Replacing side chains in a minibinder against a bacterial metallophosphoesterase

The binder covers a mostly helical surface of a bacterial metallophosphoesterase, where alanine, valine, proline, leucine and methionine lie among charged side chains. It is a 73-residue minibinder that lays the face of a beta sheet across these helices.

Target sequence: MRIAAIGDLHYKEDSAGLADTILAGVEREADVLLLAGDLADKGRPEEMAVMLADLRKLSIPIVAVVGNHDHESDQHALLYAMMRDAGICVLDCETCEIDGVGFVGTKGFCGGFGARTIATFGERALKSFVGTSVAEAVRLEQAISAIRTERRVAILHYSPIRETLAGESVELYPFLGTSRLAEVLDKCGVNFIVHGHAHHGHPDGSTPGGIPVYNVSRFVLERETTRCYRVLEV

Starting binder sequence: RRRRRRRSVDIYKHKDDDGTTTIFIFRFDYDDGTVTIYVIIRERDDDGNDDVVGVEVITIDSNGNVVVIVRFR

All structures here are computed, and all binding outcomes are predictions rather than measurements. Each round is compared with the parent sequence, the best design up to that point.

Is the F26E variant worse at binding the target than the starting design? Yes, it is predicted to be worse, and it is set aside. The binder's Phe26, on strand 2, rests against target Glu46, whereas the variant has no reliable placement. Glutamate removes an aromatic surface and would bring like charges together, and either could contribute.

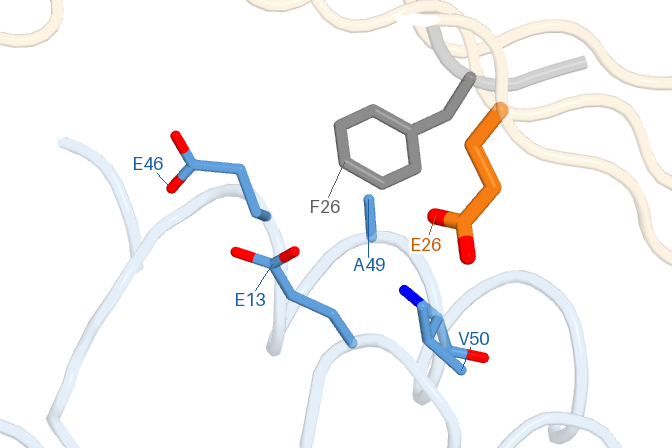
F26E is overlaid on the earlier pose, with the old side chain gray, the new one orange and target Glu13, Glu46, Ala49 and Val50 blue. Each close-up shows one of several predicted models, with close polar atoms joined by dashes; some don't hold up in repeat predictions, and the text doesn't count them.

Were the binder to carry T34Q, how would it fare against the target? It is expected to do worse than the parent sequence, which stays. Binder Thr34, on strand 3, hydrogen-bonds to target Arg56. Glutamine is longer and generally favors strands less than threonine does, but the variant's position is too uncertain to establish a cause.

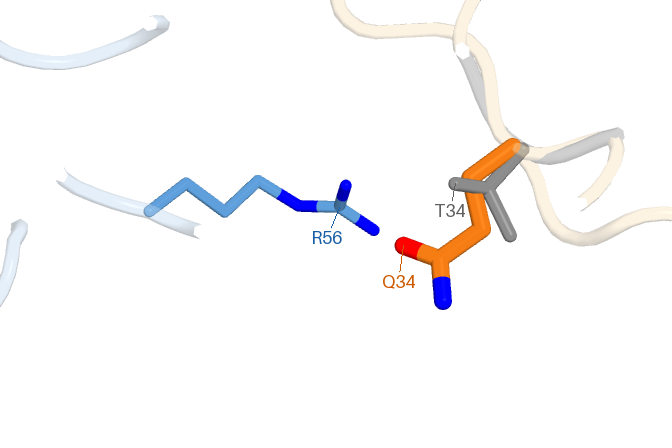
T34Q is overlaid on the earlier pose beside target Arg56.

Does F24K leave binding intact? Yes, and predicted binding improves greatly, so the replacement is carried forward. On binder strand 2, Phe24 only grazes target Glu46, while Lys24 forms a salt bridge with target Glu13. The gain plausibly comes from trading an underused ring for a flexible, positive side chain that reaches an acidic loop residue.

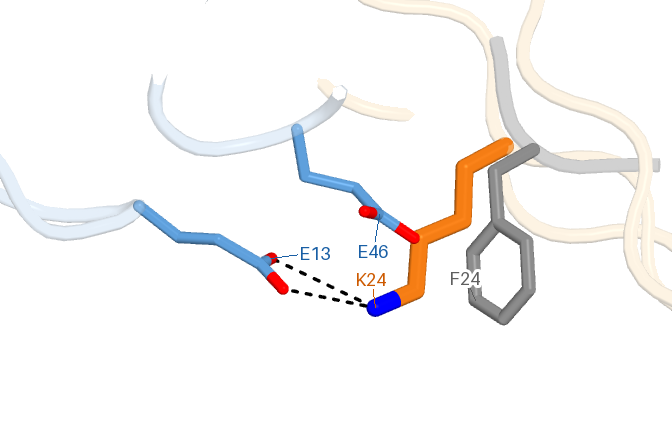
F24K is shown with target Glu13 and Glu46.

Is the F26W variant a poorer binder than the new parent sequence? Yes, it is computed to be poorer, and Phe26 stays. Both rings lie against target Glu13, Glu46 and Val50, so the contacts do not explain the loss. The larger indole may simply fit less comfortably.

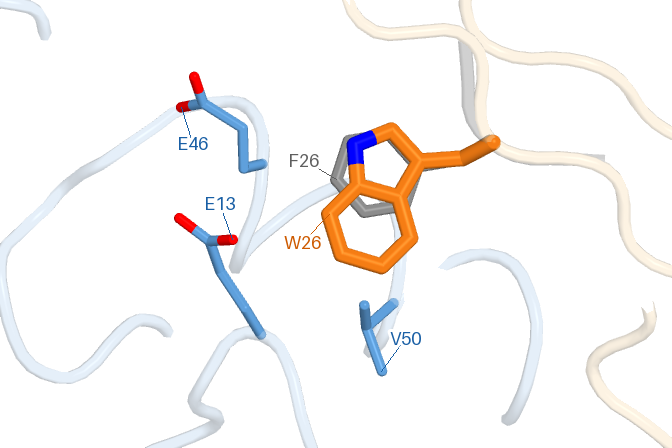
F26W is shown with target Glu13, Glu46 and Val50.

How would a binder carrying R1K and R4F fare? It is predicted to do better, and both replacements join the parent sequence. In the binder's N-terminal loop, neither arginine has a lasting partner on the target. Lys1 now brushes target Glu27 and Lys57, while Phe4 settles against target Ala16, Ala53, Asp54 and Lys57. Meanwhile, target Arg56 loses its contacts with binder Tyr30 and Thr34 and meets binder Thr36. The new ring suits alanine methyl groups and the hydrocarbon stem of a lysine, though this round cannot divide the credit between the replacements.

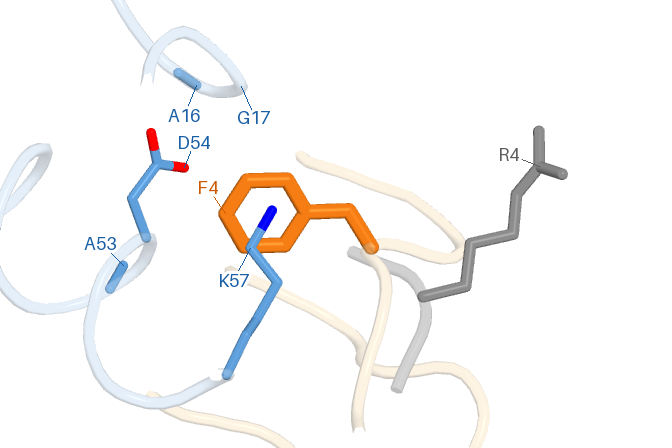
R4F is shown with target Ala16, Gly17, Ala53, Asp54 and Lys57.

Does F26L preserve binding? No, it impairs predicted binding and is dropped. Binder Leu26 still meets target Glu46 but misses Glu13 and Val50, suggesting that it cannot span the patch as the flat ring does. Binder Lys24 gains a salt bridge to target Glu46 and binder Tyr30 returns to target Arg56, but binder Arg2, Arg7 and Thr36 all lose contacts.

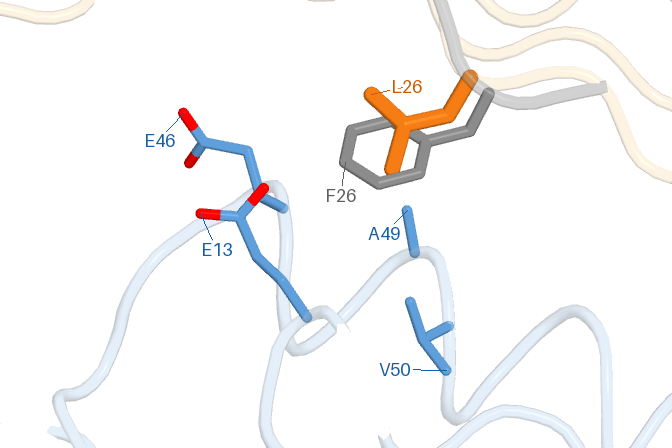
F26L is shown with target Glu13, Glu46, Ala49 and Val50.

Is a variant with F28V and F72S worse at binding than the parent sequence? Yes, it is predicted to be far worse, and neither replacement is kept. Binder Phe28, on strand 2, covers target Val50 and Ala53, and binder Phe72, on strand 5, covers target Leu78, Ala81, Met82 and Asp85. The variant cannot be placed with confidence. Shrinking both rings probably sacrifices nonpolar packing, but their separate costs are unknown.

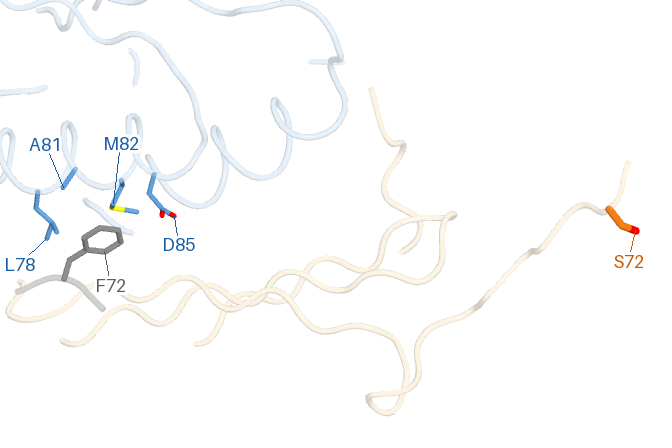
F72S is overlaid on the earlier pose beside target Leu78, Ala81, Met82 and Asp85.

Were the binder to carry R42N, how would it compare? Its modelled binding is far worse, so Arg42 stays. This strand 3 arginine forms a salt bridge with target Glu46, despite the like charge of target Arg44 nearby. The short, neutral asparagine holds no stable contact, and binder Arg2 and Phe4 lose some of theirs too. The salt bridge appears to be worth more than any relief from repulsion.

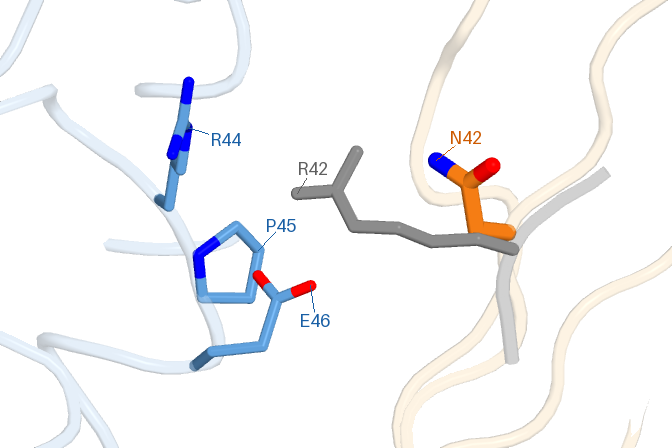
R42N is shown with target Arg44, Pro45 and Glu46.

Do K24R and F26N together leave binding intact? No, they severely impair predicted binding, and both are discarded. In the parent sequence, Lys24 pairs with target Glu13 and Phe26 lies across target Glu13, Glu46 and Val50. No dependable arrangement emerges for the variant. Arginine keeps the charge while asparagine gives up the ring, so earlier rounds cast suspicion on F26N, although neither replacement is tested alone.

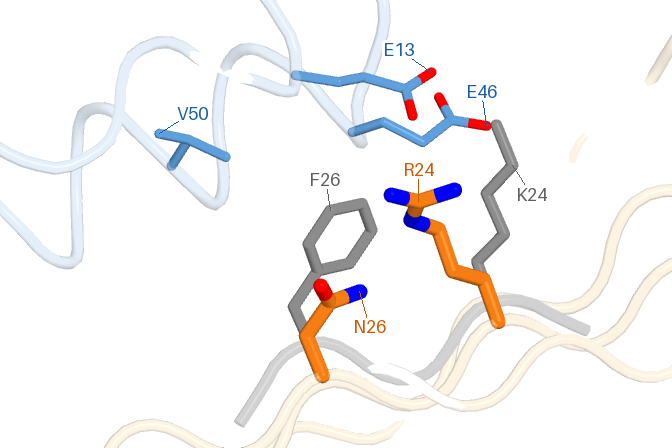
K24R and F26N are overlaid on the earlier pose beside target Glu13, Glu46 and Val50.

Is the R42Y variant worse at binding the target? Yes, it is computed to be worse, and the parent sequence stands. Binder Tyr42 leans on target Glu46 and hydrogen-bonds to it, but cannot reproduce arginine's salt bridge. The loss is smaller than with asparagine, which suggests that reaching this glutamate helps and that reaching it with a positive charge helps more.

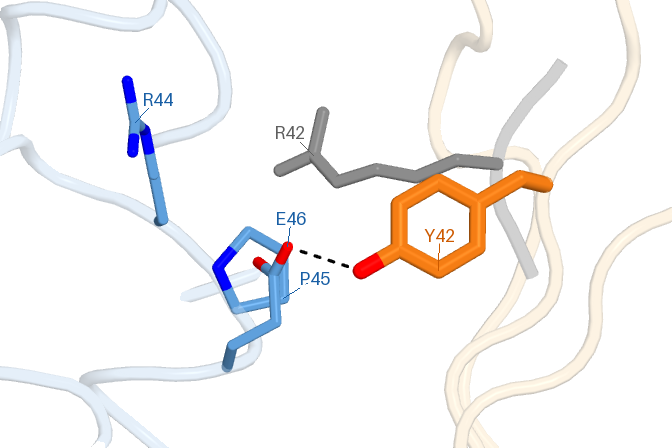
R42Y is shown with target Arg44, Pro45 and Glu46.

How would the binder fare with R2M? It is expected to be on par with the parent sequence, which is retained. Arg2, in the binder's loop, hydrogen-bonds to the backbone of target Arg56 and lies along target Lys57, whereas Met2 only skims that lysine. Target Arg56 also trades binder Thr36 for Tyr30 and Thr34. These restored contacts, and the removal of a positive charge near that target arginine, may offset the loss.

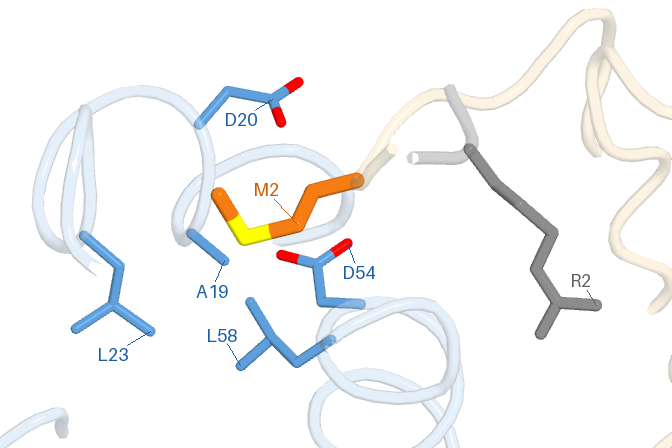
R2M is shown with the old binder overlaid on the new pose, near target Ala19, Asp20, Leu23, Asp54 and Leu58.

Does I40M leave binding intact? Yes, predicted binding is essentially untouched, and Ile40 stays. On binder strand 3, either side chain sits against target Pro45 and Glu46, and methionine also reaches target Ala49. Elsewhere, binder Asp51 meets target Gln75 while binder Phe26 parts from target Glu13. The site seems to accept either nonpolar shape, and the longer reach brings no clear benefit.

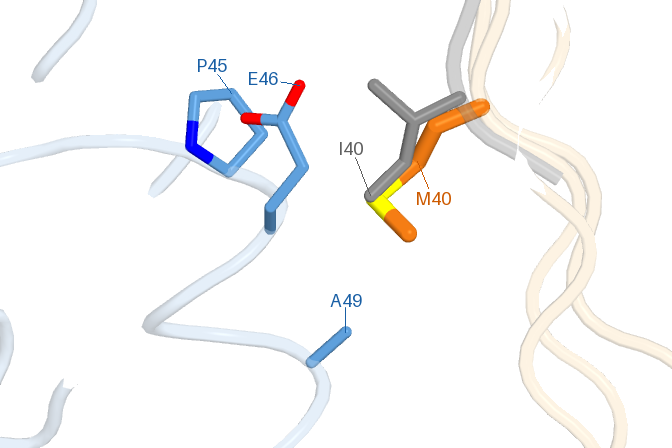
I40M is shown with target Pro45, Glu46 and Ala49.

Is a variant with R7E and F26W weaker than the parent sequence? Yes, it is predicted to be much weaker and is rejected. Binder Arg7, on strand 1, rests on target Ala16, which Glu7 scarcely reaches. Binder Trp26 keeps target Glu13 and Val50 but loses Glu46. F26W alone is unfavorable in an earlier parent sequence, and the charge reversal may add to that cost, but its share is not isolated.

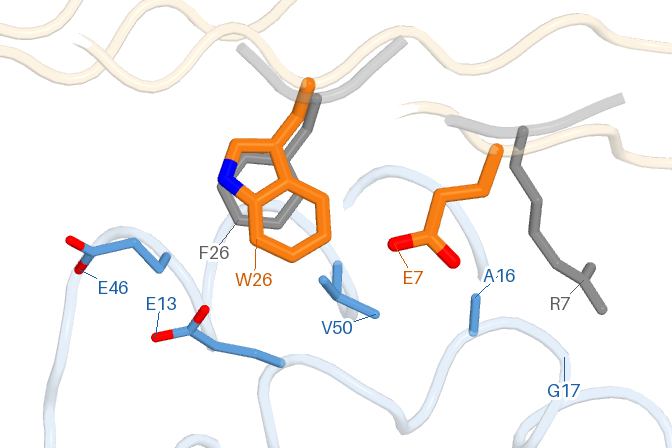
R7E and F26W are shown with target Glu13, Ala16, Gly17, Glu46 and Val50.

Were the binder to carry F4R and T34I, how would it do? It is expected to bind less well, so neither is adopted. Back at binder position 4, arginine finds no steady partner in place of the ring's contacts with target Ala16, Ala53, Asp54 and Lys57. Binder Ile34 meets target Arg56, which Thr34 no longer holds in the parent sequence. Binder Lys24 and Tyr30 gain contacts, but Arg2 and Thr36 lose theirs, and binder Arg5 approaches the like charge of target Lys57. This fits the idea that Phe4 anchors the loop, though T34I could also be responsible.

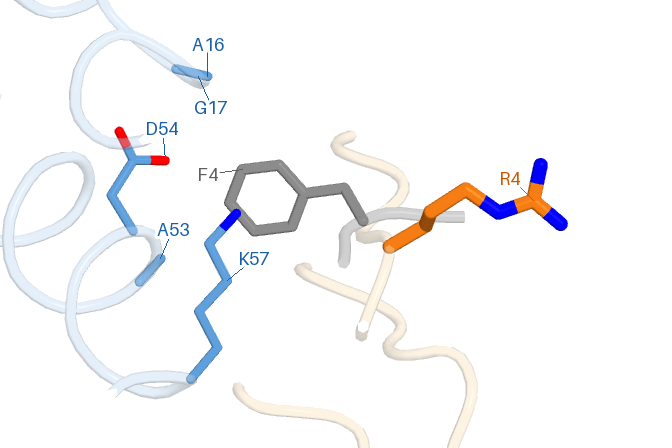
F4R is shown with target Ala16, Gly17, Ala53, Asp54 and Lys57.

Does Y38R preserve binding? No, computed binding falls sharply, and Tyr38 stays. This strand 3 ring lies on target Ala49 and Met82, and the variant has no well-defined position on the target. A charged arginine is probably costly to bury against such nonpolar side chains.

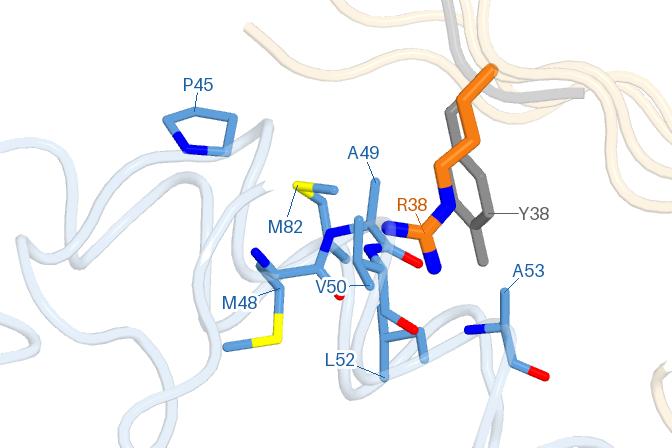
Y38R is overlaid on the earlier pose among target residues including Ala49, Leu52 and Met82.

Is a variant with K1R and Y38I worse at binding the target? Yes, it is predicted to be far worse, and the parent sequence is unchanged. Binder Lys1 only brushes target Glu27 and Lys57, whereas binder Tyr38 sits on target Ala49 and Met82. The variant's contacts cannot be read reliably. Because K1R is conservative and peripheral, losing the broad ring is the likelier cause, but the pairing leaves that unproven.

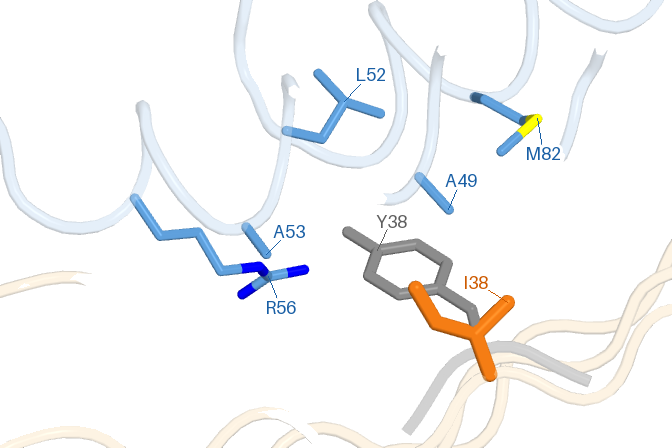
Y38I is overlaid on the earlier pose beside target Ala49, Leu52, Ala53, Arg56 and Met82.

How would a binder carrying F72L fare relative to the parent sequence? It is predicted to bind better, and the replacement is kept. On binder strand 5, Leu72 retains the ring's contacts with target Ala81, Met82 and Asp85 but gives up Leu78. The binder's neighboring Arg73 now covers that target leucine and hydrogen-bonds to target Gln75, while binder Phe26 loses touch with target Glu13. A smaller nonpolar side chain may let the end of the strand settle more favorably.

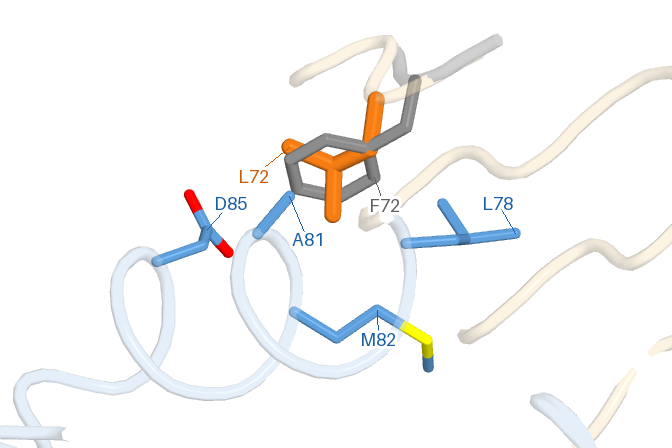
F72L is shown with target Leu78, Ala81, Met82 and Asp85.

The best design overall carries R1K, R4F, F24K and F72L. It is predicted to bind far better than the starting design, and its interface is modelled with confidence.

Final binder sequence: KRRFRRRSVDIYKHKDDDGTTTIKIFRFDYDDGTVTIYVIIRERDDDGNDDVVGVEVITIDSNGNVVVIVRLR

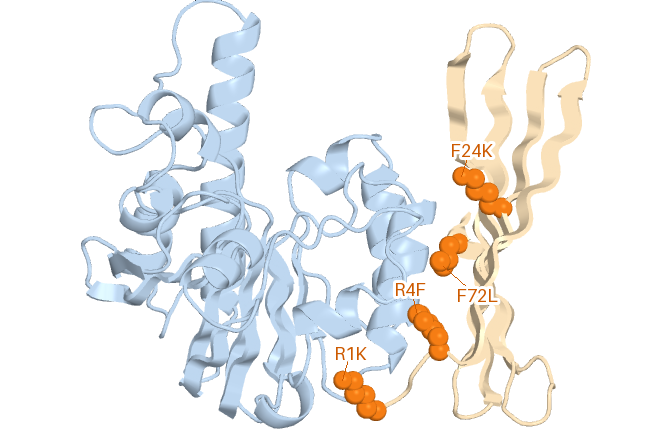
The whole final complex is shown with the target pale blue, the binder pale orange and the side chains that differ from the start as orange spheres.

The predictions favor a binder that presents aromatic and aliphatic side chains to the target's helices. Phenylalanine is the best residue tried at binder position 26, over target Glu46 and Val50, and tyrosine is the best at position 38, over target Ala49, Leu52 and Met82. Binder Phe28 covers target Val50 and Ala53, position 40 accepts isoleucine or methionine, and position 72 does better with leucine than with phenylalanine. Binder Phe4 appears to extend this packing toward target Ala16 and Lys57, although the evidence comes only from paired replacements.

Beside this packing, the predictions favor long, positive side chains facing the target's glutamates: binder Lys24 for target Glu13, and binder Arg42 for target Glu46. They argue against a larger, smaller or polar residue at binder position 26, glutamine at 34, giving up the ring at 38, removing the charge at 42, and shrinking positions 28 and 72 together.